# Tuning a minibinder against organic hydroperoxide resistance protein

The target is organic hydroperoxide resistance protein, a bacterial enzyme that detoxifies organic peroxides.

Target sequence: MLDVAAPPELGGKVTTATNPEQLFAAGYSACFNSALEFQLKKHKVEIEKSTVSATVMLVTDPTDNGVKLEVELEVKIEGLDEETAQKFVKLAHDYCPYSKGIKGNVNVSVELA

Starting binder, 79 residues: SSNKMSNQVTLKAPSEEELDSIAEAAAEVIKATYRRILGDVEVESKKASFEEDEKTGKAKLTVKVKLKNGNEFIVIVKN

Computed backbone of the complex, before any changes:
């Protein structure tokens, strides 16, 4: 069993202000958005802006009673119709190194907002 | 009835100073990821917040980061 609530050192240093799950979610949201922008640029599609929400949930792993991660990605794309936005979200998910790296291991849902 | 021993994960409420550091760290990771793939970007704003339902123990840490190019990121960790 992993206890994610173990306190970081509070000496005012950067390490006391971070946790691995928050950094993972931050990296994933940026990776996904970068993959999305790459796919849009490749196909010469312009948008007004995008918002990527990455939720990392800490859940119990029933095989050892430890902790594992689940991920929900929610993408909002302004300036693009829903059907086209769905296609690009799929392209981004297929291209994103985070998505590829955890495929088959971490439960990830990806939805358009 | 359910046995909730499987949900032993807790998220400790950060201080205001810790929230600022959390927001900075998230923004730095986002900026670094962008720079490696899409070139340099600048952060317009960043803010972290924490909320907890004391009755259920469910807690959520949220960081919002907006880049000067208009894109936004919402980073959430919850138990």
């Amino acid at each position: 069993m992993l206890d994610v609530a173990a306190p970081p050192e509070l000496g005012g240093k950067v390490t006391t202000a971070t946790n691995p799950e928050q950094l993972f979610a931050a990296g994933y949201s940026a990776c996904f958005n970068s993959a999305l922008e790459f796919q849009l640029k490749k196909h010469k599609v312009e948008i007004e802006k995008s918002t990527v929400s990455a939720t990392v949930m800490l859940v119990t792993d029933p095989t050892d009673n430890g902790v594992k991660l689940e991920v929900e990605l929610e993408v909002k794309i302004e300036g693009l119709d829903e059907e086209t936005a769905q296609k690009f979200v799929k392209l981004a998910h297929d291209y994103c190194p985070y998505s590829k790296g955890i495929k088959g291991n971490v439960n990830v849902s990806v939805e358009l907002a | 009835s359910s046995n909730k021993m499987s949900n032993q994960v807790t998220l400790k409420a950060p201080s205001e100073e810790e929230l600022d550091s959390i927001a900075e760290a998230a923004a730095e990771v986002i900026k670094a990821t962008y720079r490696r793939i899409l070139g340099d970007v600048e952060v317009e704003s960043k803010k972290a917040s924490f909320e907890e339902d004391e009755k259920t123990g469910k807690a959520k840490l949220t960081v919002k980061v907006k880049l000067k190019n208009g894109n936004e990121f919402i980073v959430i960790v919850k138990n």

The site combines a helical surface, from about target E21 to F38, with a neighboring strand, from K49 to L58. The binder lays its first helix on that surface and pairs its third strand with the target strand, backbone to backbone.

All structures and outcomes here come from a prediction model, and none has been tested experimentally. Each mutant is built on the current lead and compared with it. Swaps always refer to the binder.

## 1. N71Y, I76A, K78F

Together, N71Y, I76A and K78F are predicted to be very unfavorable for binding. In the lead, binder N71 hydrogen-bonds to target N33, E37 and S50, while binder I76 and K78 pair with the target strand and lean on its T55. The mutant cannot be placed reliably, so the responsible swap is unknown.

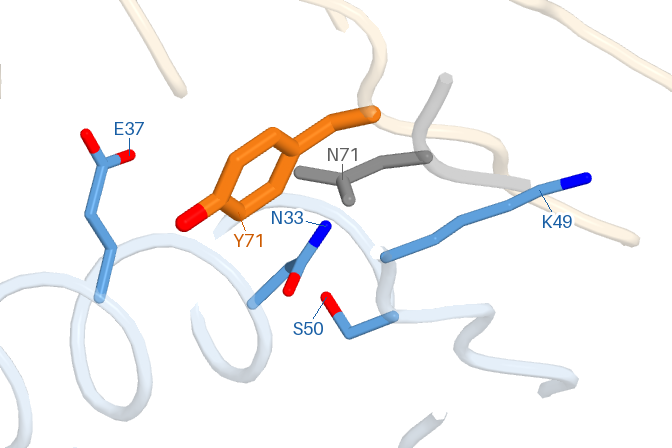
N71Y near target N33, E37 and S50, with the old side chain gray, the new one orange and target residues blue. Dashes in these pictures mark polar contacts in a single prediction; the discussion ignores those that don't recur across predictions.

## 2. I30L, T33H, N71S

With I30L, T33H and N71S, predicted affinity goes down. Binder H33 adds hydrogen bonds to target A30 and S34, but L30 loses target A26, and the shorter S71 keeps only its bond to target E37. Binder I37 also leaves target S34. The losses may outweigh the new bonds.

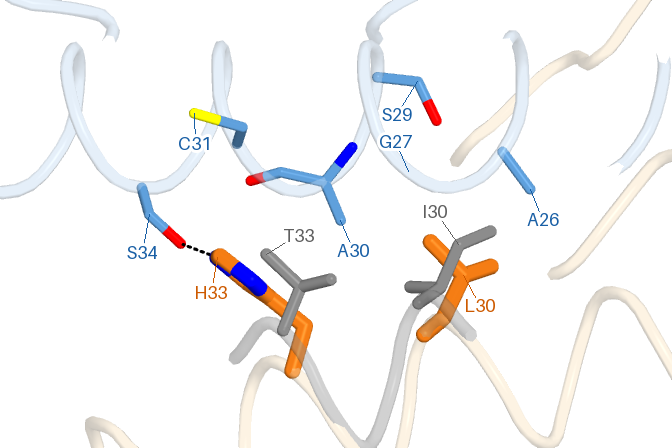
T33H and I30L beside target A26, A30, C31 and S34.

## 3. Y34S, F73N, I76Y

For the binder carrying Y34S, F73N and I76Y, predicted association is disfavored relative to the current lead. The pose shifts. Serine at binder position 34 bonds to target S34 in place of N33 and E37. Binder N73 trades some hydrophobic packing for hydrogen bonds, and Y76 loses the backbone pairing with target V56. Small polar groups may be poor substitutes for the two original rings, though no swap is isolated.

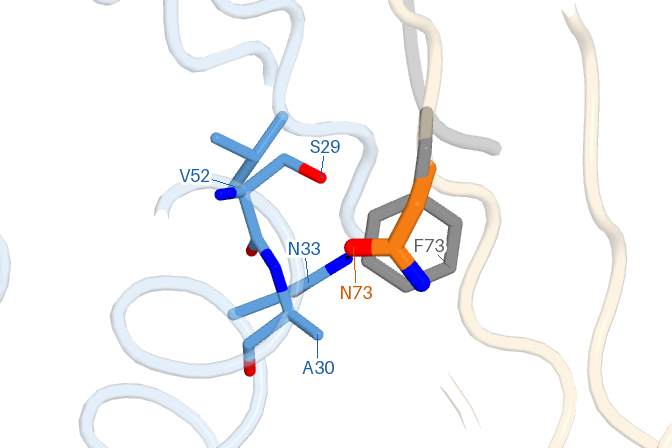
F73N among target S29, A30 and N33.

## 4. E72R

When you put E72R into the binder, predicted affinity rises. Position 72, on the third strand, keeps its backbone bonds to target S50 and V52 and its contact with T51. Yet a salt bridge to target K49 gives way to two positive charges side by side, so the contacts do not explain the gain. E72R is carried forward.

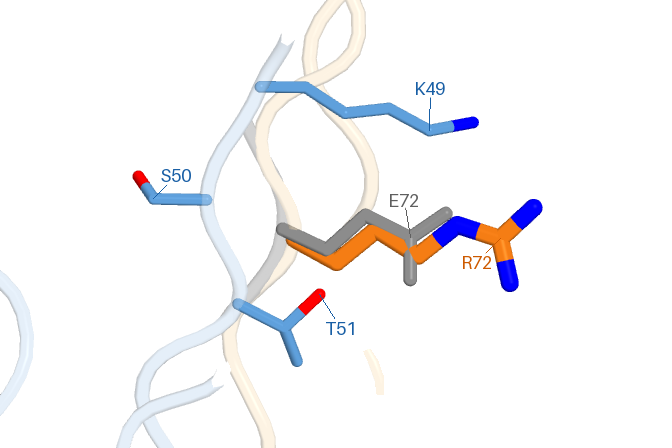
E72R next to target K49, S50 and T51.

## 5. N71Y, R72Q, V77A

In the N71Y, R72Q, V77A mutant, the modelled bond with the target is much weaker than in the current lead, and no trustworthy pose emerges. Alanine has less to offer target E21, Q22 and L58 than binder V77 does. N71Y recurs from mutant 1, hinting that a ring fits poorly between target E37 and S50, but both times it has company.

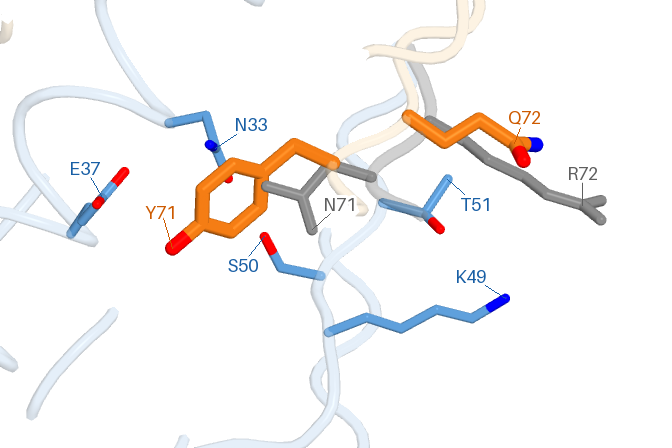
R72Q and N71Y near target E37, K49, S50 and T51.

## 6. V75P

Owing to V75P, the complex is predicted to weaken sharply. Binder V75 rests on target A25 and A26, midway along the third strand, and with proline the placement becomes uncertain. Proline restricts the backbone and lacks an amide hydrogen, which this particular sequence may be unable to accommodate.

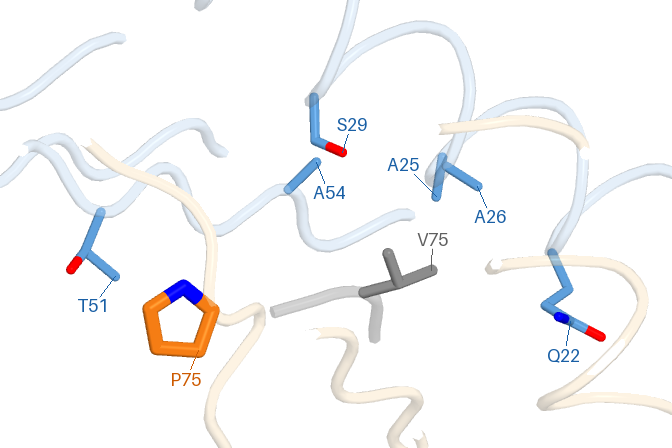
V75P laid onto the earlier pose, near target Q22, A25 and A26.

## 7. L38Y

L38Y is unfavorable for predicted binding. On the binder's helix, leucine touches target S34 and E37. Tyrosine gains a hydrogen bond to that glutamate but gives up the serine. This suggests that a close aliphatic fit is worth more here than another polar bond.

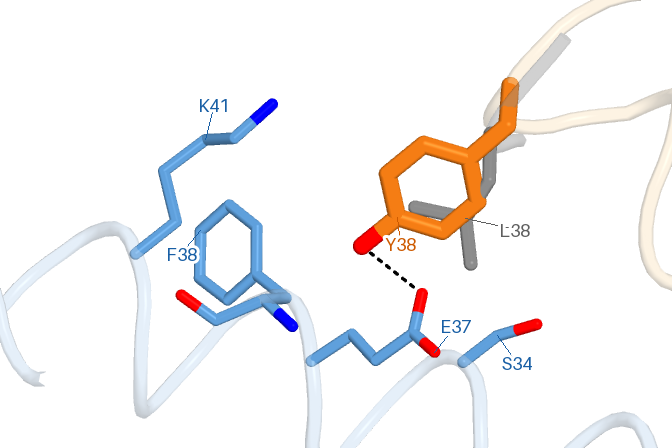
L38Y beside target S34, E37 and F38.

## 8. V9I, G70M, I76V

With V9I, G70M and I76V, computed affinity drops steeply. The binder's loop residue 9 loses target L58 and V67, and M70 finds no lasting partner. The pose moves, leaving binder V76 against target A25 and A26 instead of paired with A54 and V56. That displaced strand plausibly accounts for the drop, whichever swap causes it.

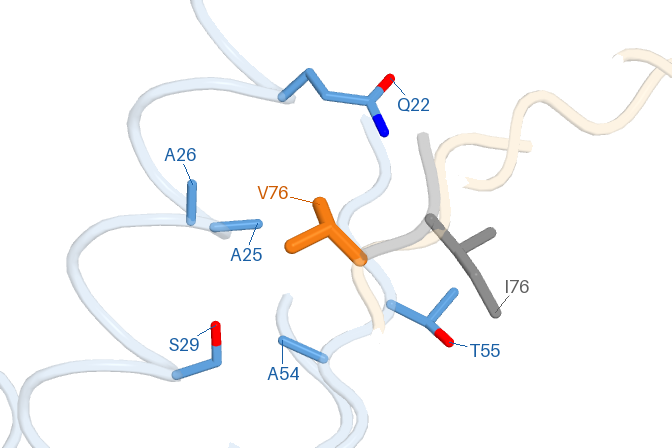
I76V with target A25, A26, A54 and T55.

## 9. F73L, V77Y

For the binder carrying F73L and V77Y, modelled association is favored over the current lead. Binder L73 covers target S29, A30 and N33 just as phenylalanine does, and Y77 keeps target E21 and Q22 while releasing L58. On the binder's helix, Y34 gains packing against target A30 and S34, and I37 reaches target C31, although the loop's V9 lets go and I22 loses its bond to target Q22.

The smaller leucine may let the helix settle closer, but the credit belongs to the pair. Both swaps join E72R in the lead.

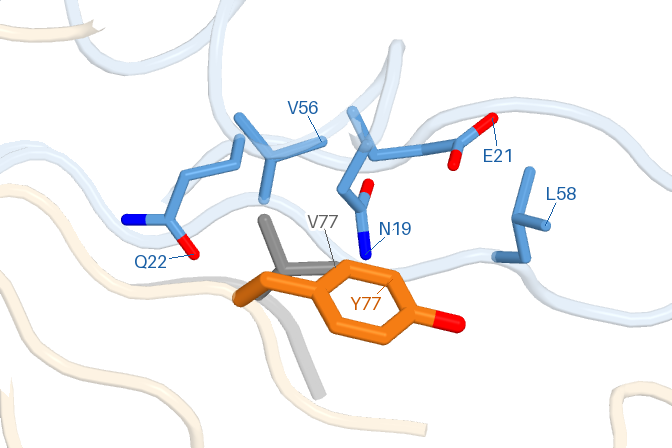
V77Y near target N19, E21, Q22 and L58.

## 10. I22V, L38I, I76Y

When you put I22V, L38I and I76Y into the binder, expected affinity falls a long way. Binder position 22 still only grazes the target, and I38 keeps target S34, E37 and F38. Binder Y76 preserves the strand pairing and adds target S53. Nothing in these contacts explains so large a loss.

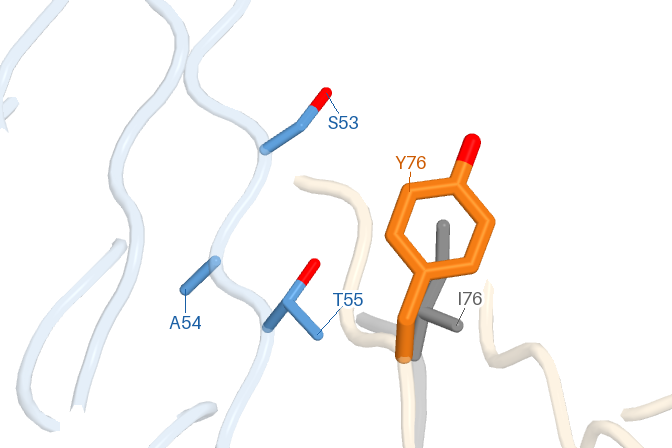
I76Y by target S53, A54 and T55, with the old binder laid onto the new pose.

## 11. T33P, R72E, V75P

In the T33P, R72E, V75P mutant, the predicted bond with the target is far weaker than in the current lead. No dependable arrangement is found. Binder T33 normally sits against target A30 and C31, and a proline there could kink the helix, while the second proline constrains the strand. Their effects cannot be separated here.

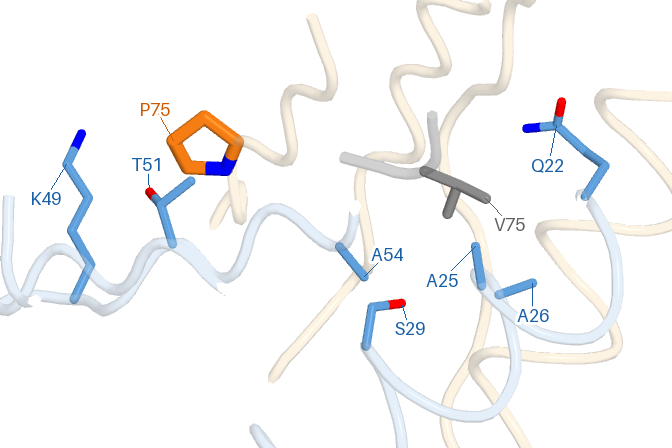
V75P laid onto the earlier pose, with target Q22, A25, A26 and S29.

## 12. A25E, R72A

Owing to A25E and R72A together, the modelled complex weakens greatly, and its geometry is left in doubt. The binder's A25 only brushes target L23, so glutamate may bring a charge into nonpolar surroundings. Alanine at binder position 72 leaves little side chain to lie on target T51. Either could contribute.

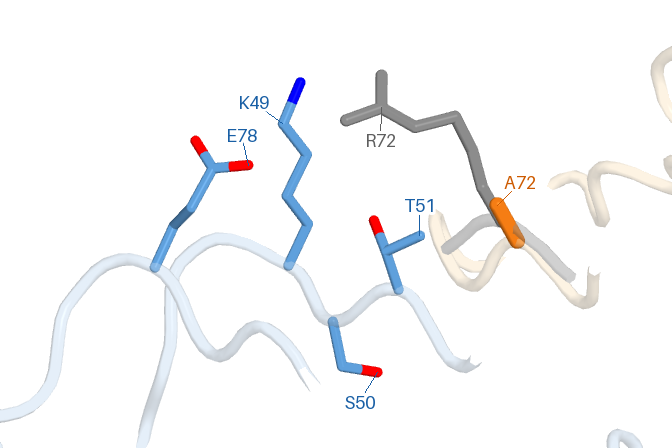
R72A laid onto the earlier pose, beside target K49, S50 and T51.

## 13. E18L, I37L, I76L

The combination of E18L, I37L and I76L is predicted to be strongly unfavorable for binding. Binder position 18 stays at the fringe, and L76 keeps the same partners as isoleucine. The clearest loss is on the helix, where binder L37 retains target S34 but drops C31 and P97. Isoleucine's branching may suit that patch better, though the swap is not tested alone.

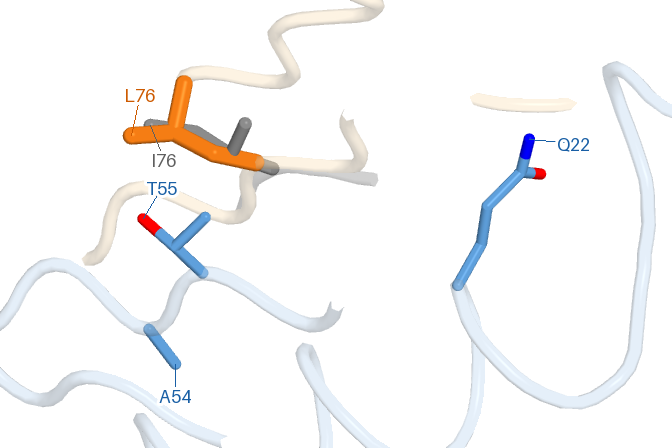
I76L near target Q22, A54 and T55.

## 14. A25V, R72E

With A25V and R72E, predicted affinity stays about level. Binder V25 picks up target T18, and E72 restores the salt bridge to target K49. Each may do little, or the two may cancel. The current lead is unchanged.

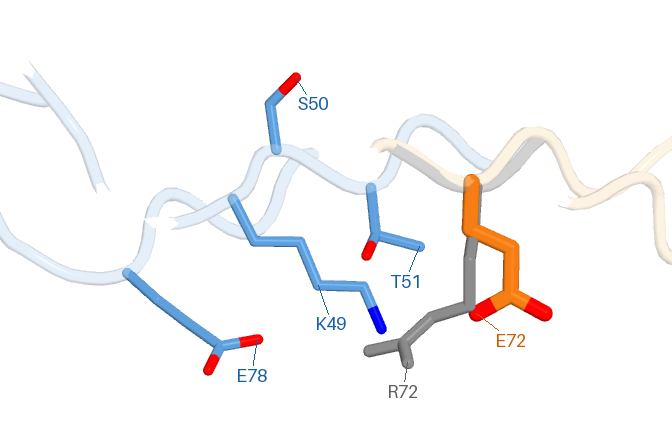
R72E beside target K49, S50, T51 and E78.

## 15. R72E, V75P, K78R

For the binder carrying R72E, V75P and K78R, computed association is favored over the current lead. Binder E72 regains its salt bridge to target K49. At the strand's far end, binder R78 keeps lysine's contacts with target T55, V56 and M57 and adds a salt bridge to the target's own E72. Binder P75 sits on target A25 and A26 and keeps a backbone bond to Q22.

Mutant 11 shares two of these swaps, with T33P in place of K78R. An intact helix, the added salt bridge or both may make the proline tolerable. All three swaps are carried forward.

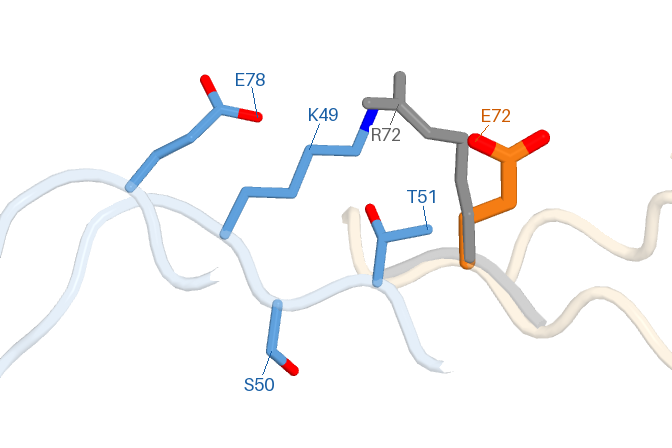
R72E with target K49, S50, T51 and E78.

## 16. Y34L, E72R

When you put Y34L and E72R into the binder, predicted affinity falls sharply, and the model cannot settle on a pose. In the lead, binder Y34 lies against target A30, S34 and E37 and hydrogen-bonds to N33 and E37. Leucine cannot make those side-chain bonds. Since E72R helps in mutant 4, Y34L is the likelier cause, although the background now differs.

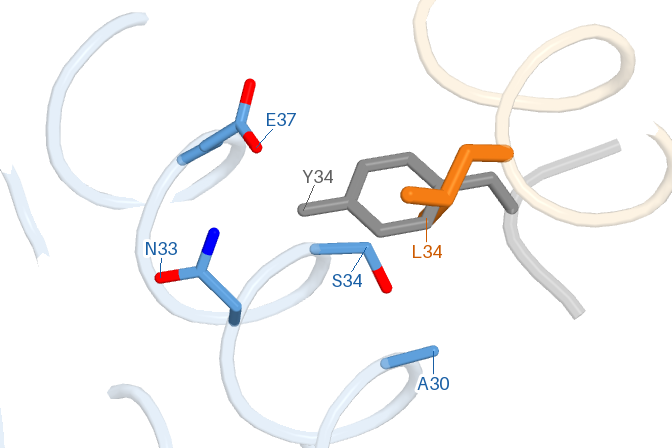
Y34L laid onto the earlier pose, among target A30, N33, S34 and E37.

## The resulting design

Mutant 15 is the best overall, with a confidently modelled interface and far better predicted binding than the start. It carries F73L, V75P, V77Y and K78R, with position 72 back to glutamate.

Final sequence: SSNKMSNQVTLKAPSEEELDSIAEAAAEVIKATYRRILGDVEVESKKASFEEDEKTGKAKLTVKVKLKNGNELIPIYRN

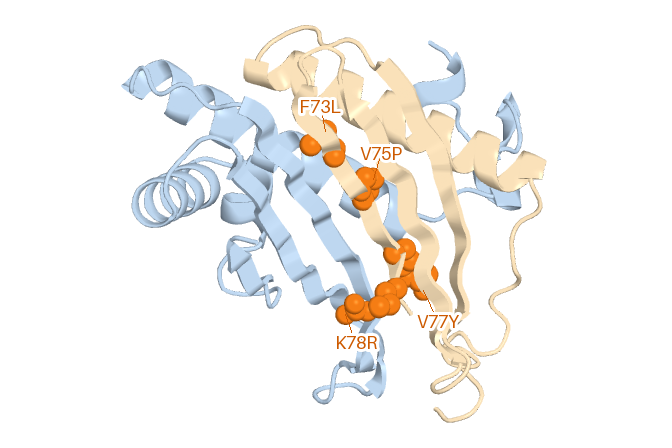
The final complex, with the target pale blue, the binder pale orange and side chains that differ from the start as orange spheres.

## What this target wants

The predictions favor a binder strand whose positions 72, 74, 76 and 78 pair with the target backbone from S50 to V56. Along it, they favor a small polar N71 for target E37 and S50, a hydrophobic L73 against target S29 and A30, and Y77 by target E21 and Q22. Binder E72 and R78 complement target K49 and E72 in the best design, though position 72 shows no consistent charge preference.

On the binder's helix, the predictions favor compact side chains (V29, I30 and T33) over target A26, A30 and C31. They also favor Y34 for bonding to target N33 and E37, I37 for reaching target C31 and P97, and leucine over tyrosine at 38.

Be wary of replacing binder Y34, N71 or I76: every mutant that does so is predicted to bind worse, though always alongside other swaps. Avoid trading packing for extra hydrogen bonds, and treat proline cautiously, since binder P75 is favored in only one of the sequences that contain it.